# Fitting a helical minibinder to alanine racemase

A tryptophan sits in a loop on the surface of bacterial alanine racemase, near strands that carry a histidine, a valine and a proline. Farther along lies a cluster of acidic side chains. This is the site facing our 68-residue minibinder.

Target: MPRCPSPSHAIIDLSAIAANLAVVRKRAGDRKVLFAVKADAYGHGAVEVSRYVEKHRYADWLAVATVAEGQELVEAGITLPILKLSPADPWDMDAAITSGIRLTVVDFDTLEAVSKAAVRLGITAKIHIAVDSGMGRIGLRPECLAELTAAADRAKGVEVEGVFTHLPISDVPEGAEFTRREIDTFMTAVSLIETHRGPFPLVHLANSGAILGHDLGKTSMVRAGIVGYGYDPNPHADRADLHPALSWISHVTFVKTVSVGDTIGYGRTWTASETTKIATVPVGYADGLSRGLSNKGHVLIRGSVHPIVGRICMDQFMVDLGPDSNVTVGDEVVLIGTQEDETLTADDMAELLGTISYEITCAISKRVDRYWVGQ

Starting binder: SPEEEYQRLKREVRRLQRLVREAKEEGSPLEERYTEMLQRALRERRDARFRYMRDYQRRNGGDDDDDN

Predicted structure:
Amino acid sequence: MPRCPSPSHAIIDLSAIAANLAVVRKRAGDRKVLFAVKADAYGHGAVEVSRYVEKHRYADWLAVATVAEGQELVEAGITLPILKLSPADPWDMDAAITSGIRLTVVDFDTLEAVSKAAVRLGITAKIHIAVDSGMGRIGLRPECLAELTAAADRAKGVEVEGVFTHLPISDVPEGAEFTRREIDTFMTAVSLIETHRGPFPLVHLANSGAILGHDLGKTSMVRAGIVGYGYDPNPHADRADLHPALSWISHVTFVKTVSVGDTIGYGRTWTASETTKIATVPVGYADGLSRGLSNKGHVLIRGSVHPIVGRICMDQFMVDLGPDSNVTVGDEVVLIGTQEDETLTADDMAELLGTISYEITCAISKRVDRYWVGQ
Amino acid sequence: SPEEEYQRLKREVRRLQRLVREAKEEGSPLEERYTEMLQRALRERRDARFRYMRDYQRRNGGDDDDDN
Repeated sequence: MPRCPSPSHAIIDLSAIAANLAVVRKRAGDRKVLFAVKADAYGHGAVEVSRYVEKHRYADWLAVATVAEGQELVEAGITLPILKLSPADPWDMDAAITSGIRLTVVDFDTLEAVSKAAVRLGITAKIHIAVDSGMGRIGLRPECLAELTAAADRAKGVEVEGVFTHLPISDVPEGAEFTRREIDTFMTAVSLIETHRGPFPLVHLANSGAILGHDLGKTSMVRAGIVGYGYDPNPHADRADLHPALSWISHVTFVKTVSVGDTIGYGRTWTASETTKIATVPVGYADGLSRGLSNKGHVLIRGSVHPIVGRICMDQFMVDLGPDSNVTVGDEVVLIGTQEDETLTADDMAELLGTISYEITCAISKRVDRYWVGQ
Repeated sequence: SPEEEYQRLKREVRRLQRLVREAKEEGSPLEERYTEMLQRALRERRDARFRYMRDYQRRNGGDDDDDN
């Protein structure tokens, strides 16, 4: 059955993703590039993004956060290797193993569970061992890595494909010393183990911040996340020519003139100080536009910036056009993106909210249709 | 005013965008310098836009401390 277009849409420029991954590839040197497509490719559409990246070989690996995310890619015909970054979980472990999704082993209990499942299924499970060298999230400490690796090498049905850690503060200059020590600690542990067992096929530690700003040593893979979508994880840095890939576009549905003293929206939190024109836009917090932008945010219409006025509703918000505006119903409204020579980014929106660009794009709900361009 | 400063920087960005485009088309050695100037102007325009919108919200009750 044909569907009506949504009141707003996101445009994903695949050529921007290509340019961003070219920056990553250059920084990676001879290392493999893993591209994170978890959370529906940070809101950009995991299937379409992954197909494009695979077709053009812009990355060598993909990463997901859940087995279901990985299965979606496999069912869509993706053949690149897929790593589930979060710990292997008995609830969906069989599905991961039968789908060829690589599992993250974080301790002896996860190793045992993966080994038992792989033996029961008659399928070798490829694993990456996660080490906690400072993130505090998953994995045993580096001093435990030798024993865990030895156990994994003996485990039936298991193939140790890689070893990795994650860096909590690679993105800012004041974290540089901690990050360097963390890299040294991890690489020292890995190197010692390799003298006894031989090389790991894959050793990886770099996230977007480390790709842009750190010496990656003898690692063999990098993990591009936000950088591939066009943002430096440090929004104040100017370290690379990155191109934000996602635009968020709507239109004006209603225009009215209000008089001095008239109020807008729930709670009457905005009052007109002069006669002005008000536009209504069919985007609300159910679409992923944070209610926290009420009386704070702004949009582009006809190349000019316009403030959001009043509380953002579930499905709509209002903007002040000014008294002399020529804006009419149907005019384009840009929430994220470029209009004429002005640009609004997810970093801009994030700054107003005290959050990060990742949350902004991830929050755009499935009710907002995605369109992929720039192939 | 904040609005006037924003509009001035918007015009400056337009000027620098033209200079970068022309330098690229001519193969000028100034392309890199104009690109650096443009990147600075874009950041300055962004900051001016935020100040303009914050000033707007202050004038229209956004930061009114009479909210009991």

All structures and binding outcomes here come from computation rather than experiment.

The binder's second helix makes most of the contacts, running from the target's acidic Glu342, Asp348 and Glu351, across His298 and Val305, to Trp270. The first helix adds a few more. Each design is compared with the baseline, the best sequence so far.

## Tyr56→Phe

The Tyr56→Phe variant is predicted to be a far worse binder than the baseline. The binder's Tyr56 lies against the target's Pro307, Val309 and Asp320 and hydrogen-bonds to Trp270 and Asp320. Phenylalanine keeps the ring but lacks the hydroxyl, and no reliable bound structure emerges. That hydroxyl probably anchors this end of the helix.

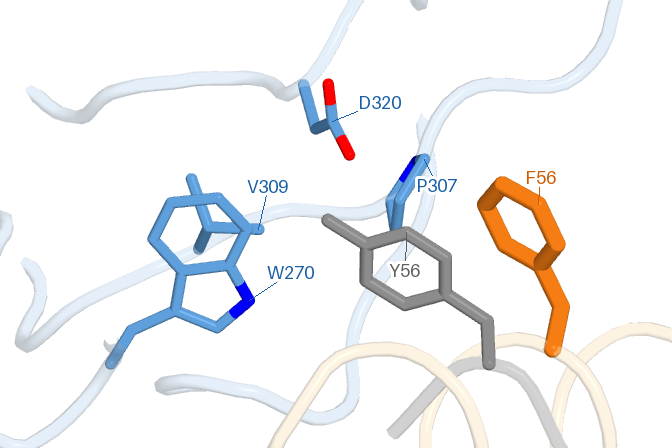
Tyr56→Phe near target Trp270, Pro307, Val309 and Asp320, with the old side chain gray, the new one orange and the target's residues blue. The close-ups each come from a single predicted structure, whose polar contacts are dashed; the discussion ignores those that don't recur across predictions.

## Arg46→Ser, Arg49→Phe and Phe50→Tyr

With Arg46→Ser, Arg49→Phe and Phe50→Tyr together, predicted binding heads sharply downward. In the baseline, Arg46 forms salt bridges with the target's Asp348 and Glu351, Arg49 does so with Glu342 and Asp348, and Phe50 packs alongside. The variant cannot be placed with confidence. Losing two positive charges at an acidic patch is a plausible cause, though the three swaps cannot be separated.

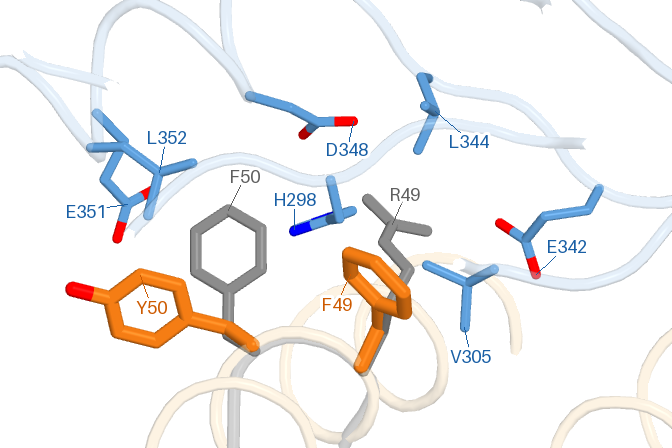
Arg49→Phe and Phe50→Tyr laid onto the baseline's pose, near target His298, Glu342, Asp348 and Glu351.

## Phe50→Val

The binder bearing Phe50→Val is expected to stick less well than the baseline. Phe50 rests against the target's His298, Asp348, Glu351 and Leu352, whereas with valine the binding position is uncertain. Valine is also hydrophobic, but is probably too short to cover that surface, and its branched shape suits a helix less well.

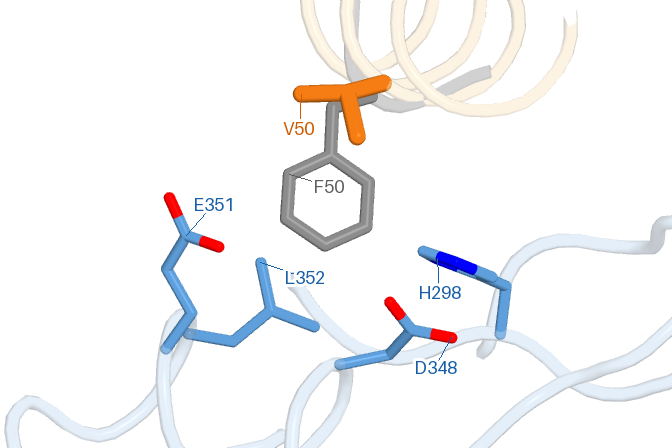
Phe50→Val beside target His298, Asp348, Glu351 and Leu352.

## Gln39→Leu, Arg45→Lys and Tyr56→Phe

Combining Gln39→Leu, Arg45→Lys and Tyr56→Phe greatly loosens the modelled grip. The binder's Gln39 has no lasting contact, while Arg45 pairs with the target's Glu342 and hydrogen-bonds to the backbone of Asp341. No dependable complex is found. Tyr56→Phe does comparable damage alone, so we learn little about the other two swaps.

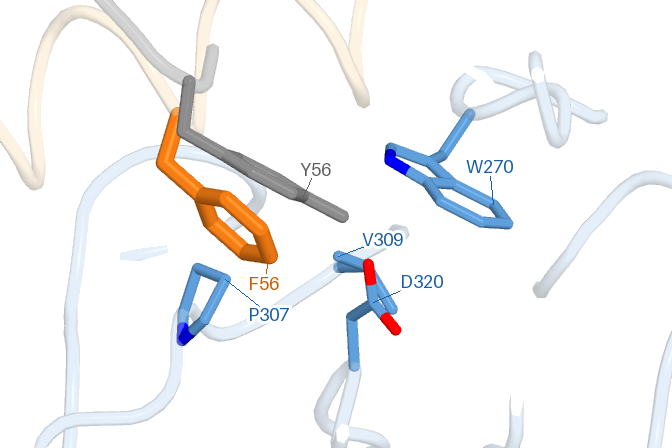
Tyr56→Phe laid onto the baseline's pose, among target Trp270, Pro307, Val309 and Asp320.

## Asn60→Arg

Asn60→Arg is one to drop, with weaker predicted binding. The binder's Asn60 hydrogen-bonds to the target's Ser273, and the arginine variant has no clear docking position. A long, charged side chain may fit poorly against this loop, but the contacts do not settle the cause.

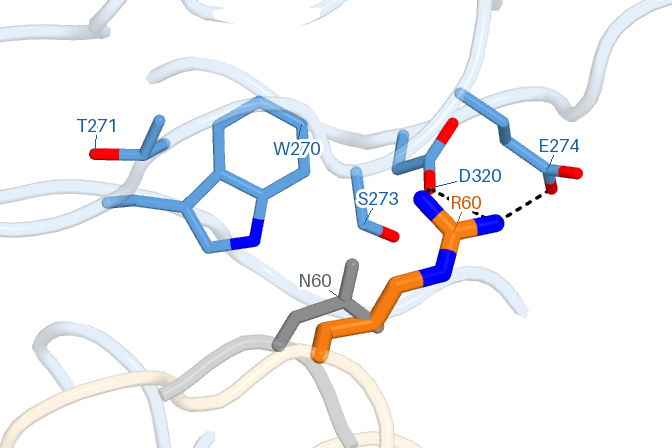
Asn60→Arg near target Trp270, Thr271, Ser273 and Glu274.

## Gln57→Tyr

Computed binding with Gln57→Tyr improves. The binder's glutamine touches the target's Asn295 and hydrogen-bonds to the backbone of Asn295 and Ile308. Tyrosine packs against Asn295, Lys296, Pro307 and Ile308, and makes backbone hydrogen bonds to Lys296, Gly297 and Ile308. Its ring seems to fill the space better while still offering the loops a polar partner. This design becomes the baseline.

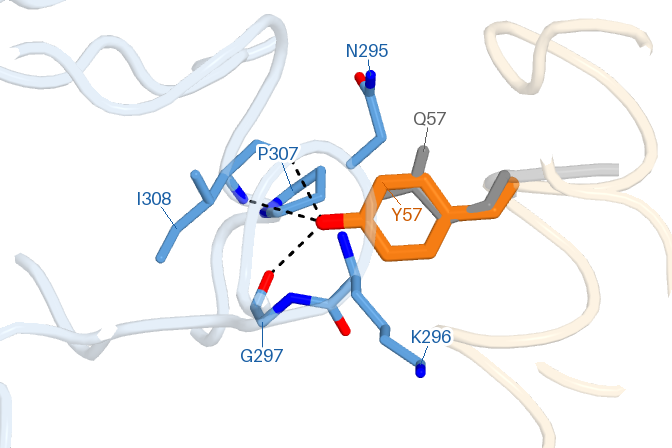
Gln57→Tyr among target Asn295, Lys296, Gly297, Pro307 and Ile308.

## Asn60→His

The Asn60→His variant is predicted to bind about as well as the baseline. Histidine gives up the hydrogen bond to the target's Ser273 and only grazes Trp270, Thr271 and Ser273. That bond appears dispensable, so its loss alone is unlikely to explain the arginine result. The baseline keeps Asn60.

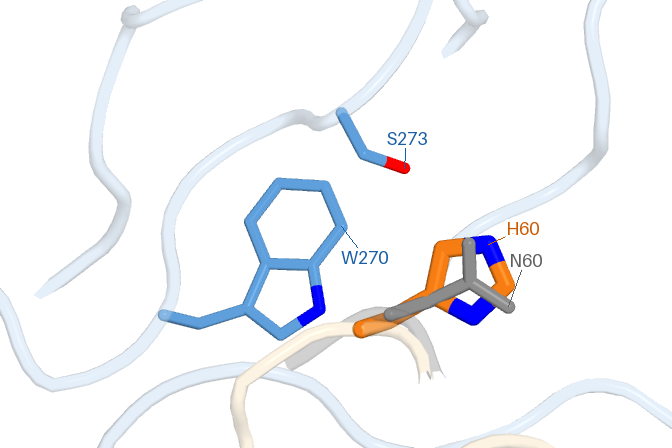
Asn60→His beside target Trp270 and Ser273.

## Lys10→Ser

For Lys10→Ser, predicted binding moves in neither direction. Lys10, on the binder's first helix, hydrogen-bonds to the backbone of the target's Gly303, while the shorter serine just brushes Asp341. The binder's Arg14 gains packing against Asp341 and Arg45 gains a salt bridge to it, which may compensate. The swap is not kept.

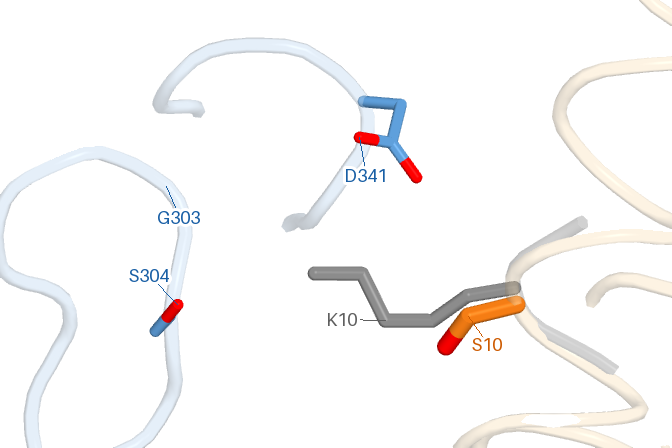
Lys10→Ser near target Gly303, Ser304 and Asp341.

## Arg45→Pro

With Arg45→Pro, the binder is expected to stick far less well, and its placement becomes unreliable. The swap removes the side chain that engages the target's Asp341 and Glu342. Proline also lacks the backbone NH that a helix needs, so it may distort the main binding helix. Either effect could be responsible.

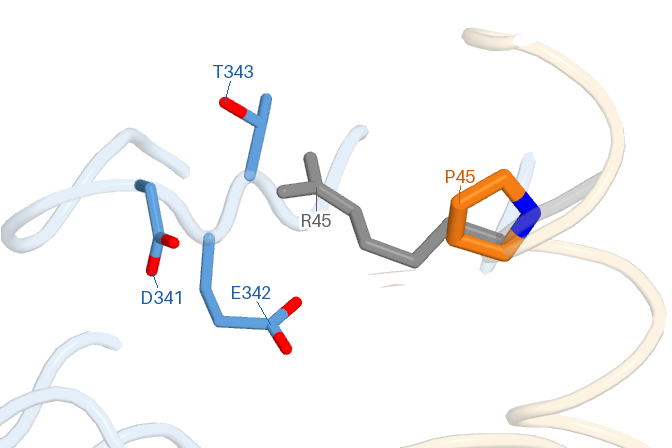
Arg45→Pro near target Asp341, Glu342 and Thr343.

## Arg49→Gln

Arg49→Gln loosens the computed grip a great deal. The binder's Arg49 forms salt bridges with the target's Glu342 and Asp348, hydrogen-bonds to His298 and the Thr343 backbone, and lies against His298, Val305 and Leu344.

Glutamine still hydrogen-bonds to His298 and Glu342 and packs against His298 and Val305, but both salt bridges go, as do the contacts with Thr343 and Leu344. New packing on Glu342 by the binder's Tyr6 and Lys10 does not make up for it. Arginine's charge and reach both seem to matter.

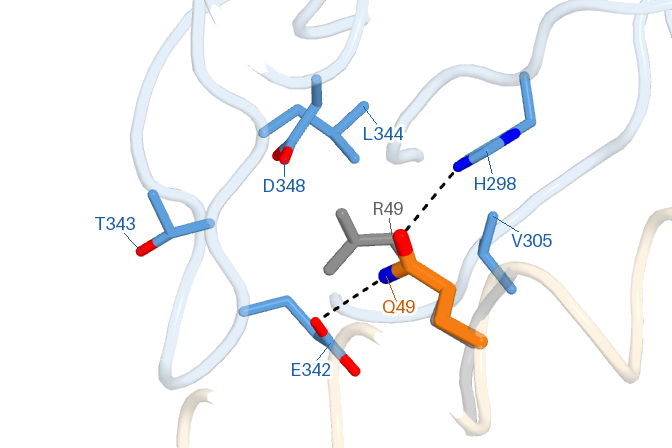
Arg49→Gln among target His298, Val305, Glu342, Thr343, Leu344 and Asp348.

## Tyr52→Asp

Tyr52→Asp is set aside, as it is modelled to bind worse. The binder's Tyr52 covers the target's Val305, whereas aspartate makes no persistent contact. A short, charged side chain is a poor partner for valine, and the lost hydrophobic packing probably explains the decline.

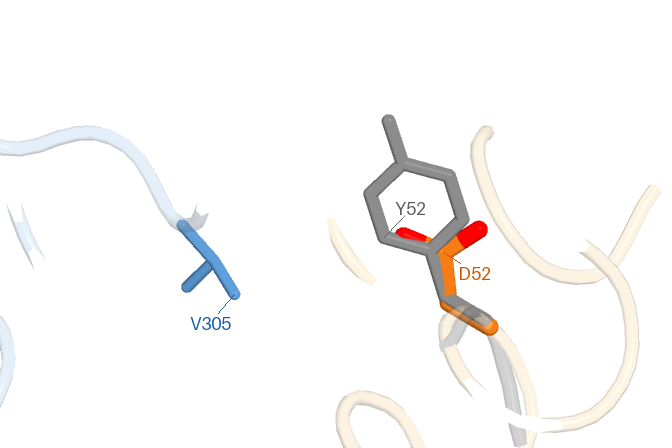
Tyr52→Asp beside target Val305.

## Arg14→Val

Predicted binding with Arg14→Val holds. The binder's Arg14 forms a salt bridge with the target's Asp341, which valine can only lean against. The binder's Lys10 takes up that salt bridge, suggesting that neighboring positive charges can cover for each other here. The baseline retains Arg14.

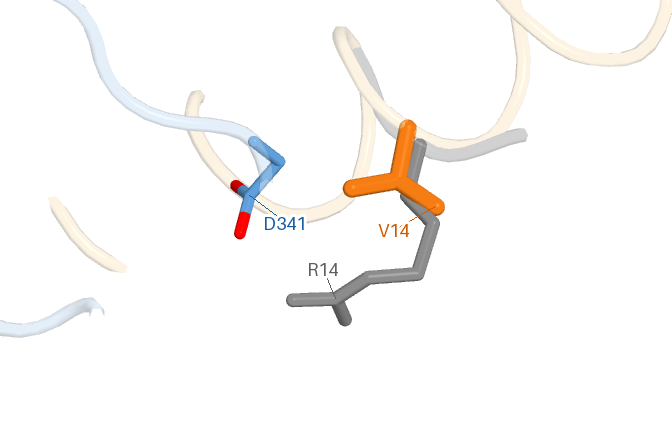
Arg14→Val beside target Asp341.

## Gln17→His, Arg49→Asp and Tyr52→Trp

The variant with Gln17→His, Arg49→Asp and Tyr52→Trp is a much poorer binder in the prediction, with no trustworthy bound arrangement. In the baseline, Gln17 only skims the target's Asp341 and Tyr52 sits on Val305. Asp49 would put a negative charge near the target's Glu342 and Asp348, making it the likeliest culprit, although no swap is isolated here.

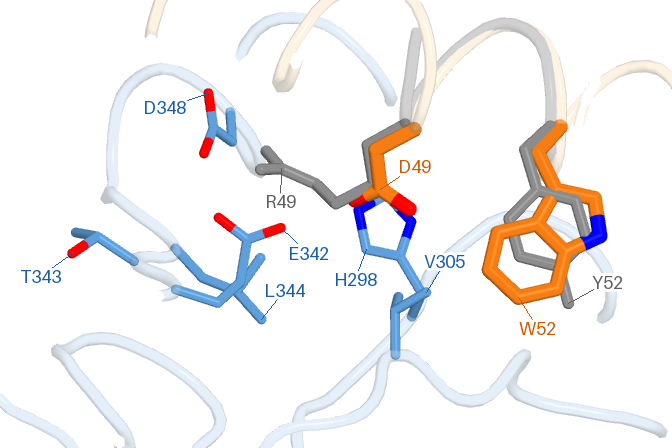
Arg49→Asp and Tyr52→Trp laid onto the baseline's pose, near target His298, Val305, Glu342 and Asp348.

## Gly62→Ile

Gly62→Ile sends predicted binding upward. Gly62, in the loop after the binder's second helix, makes only a glancing contact with the target's Thr269. Isoleucine packs against Asn295, which the binder's Tyr57 also touches. It probably extends that contact patch and may steady a flexible tail. Ile62 joins Tyr57 in the baseline.

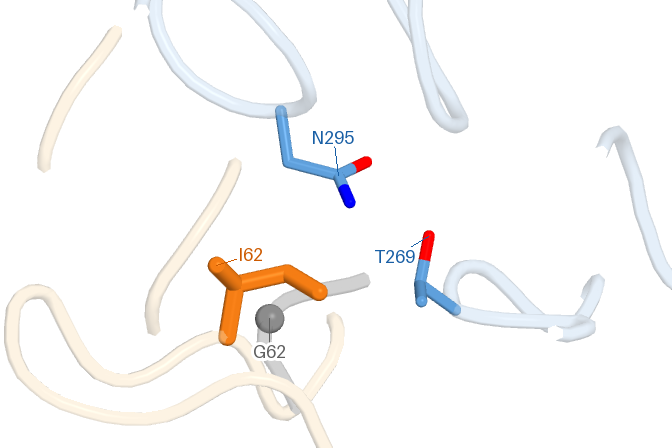
Gly62→Ile near target Thr269 and Asn295.

## Lys10→Arg, Asn60→His and Asp64→Val

The binder bearing Lys10→Arg, Asn60→His and Asp64→Val is expected to stick better than the baseline. Arg10 keeps the hydrogen bond to the target's Gly303 backbone and adds a salt bridge to Asp341. His60 keeps asparagine's bond to Ser273 and also packs against Trp270. Position 64 has no stable contact before or after.

Elsewhere, the binder's Arg45 gains a salt bridge to Asp341 and Arg49 gains packing against Glu342. No single swap can take the credit, and Asn60→His alone made no clear difference on an earlier baseline. All three are kept.

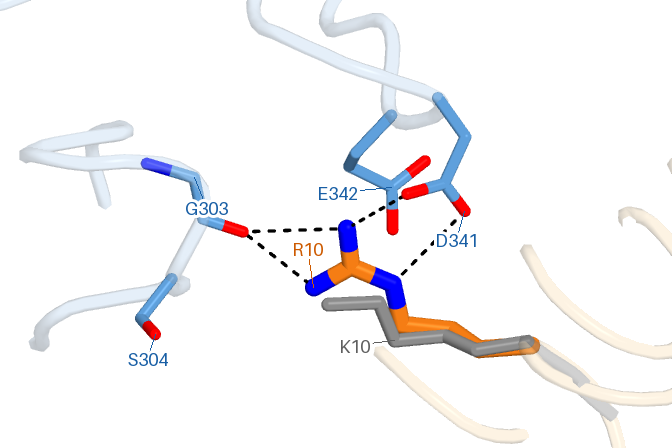
Lys10→Arg near target Gly303, Ser304, Asp341 and Glu342.

## The resulting binder

The best design carries Lys10→Arg, Gln57→Tyr, Asn60→His, Gly62→Ile and Asp64→Val. It has a confidently modelled interface and is predicted to bind far better than the starting sequence.

Final binder: SPEEEYQRLRREVRRLQRLVREAKEEGSPLEERYTEMLQRALRERRDARFRYMRDYYRRHGIDVDDDN

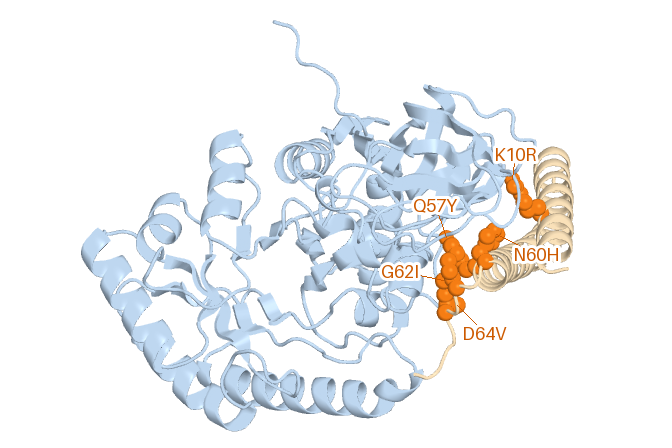
The whole final complex, with the target pale blue, the binder pale orange and the side chains that differ from the start as orange spheres.

## What this target wants

The predictions favor a binder whose second helix carries the interface. At the acidic end, they favor arginine at position 49, reaching the target's Glu342 and Asp348. The binder's Arg45 and Arg46 add salt bridges, though their charges are not tested cleanly. In the middle, they favor large nonpolar surfaces: Phe50 against the target's His298 and Leu352, and Tyr52 over Val305.

Toward the target's loops, the favored side chains combine packing with hydrogen bonding: Tyr56 for Trp270 and Asp320, and Tyr57 for the backbone around Gly297 and Ile308. Isoleucine at 62 adds packing on Asn295. Binder positions 10 and 14 each tolerate a smaller residue, and 60 accepts asparagine or histidine.

The predictions argue against removing the Tyr56 hydroxyl, neutralizing or reversing the charge at 49, shrinking Phe50, or placing aspartate at 52, proline at 45 or arginine at 60.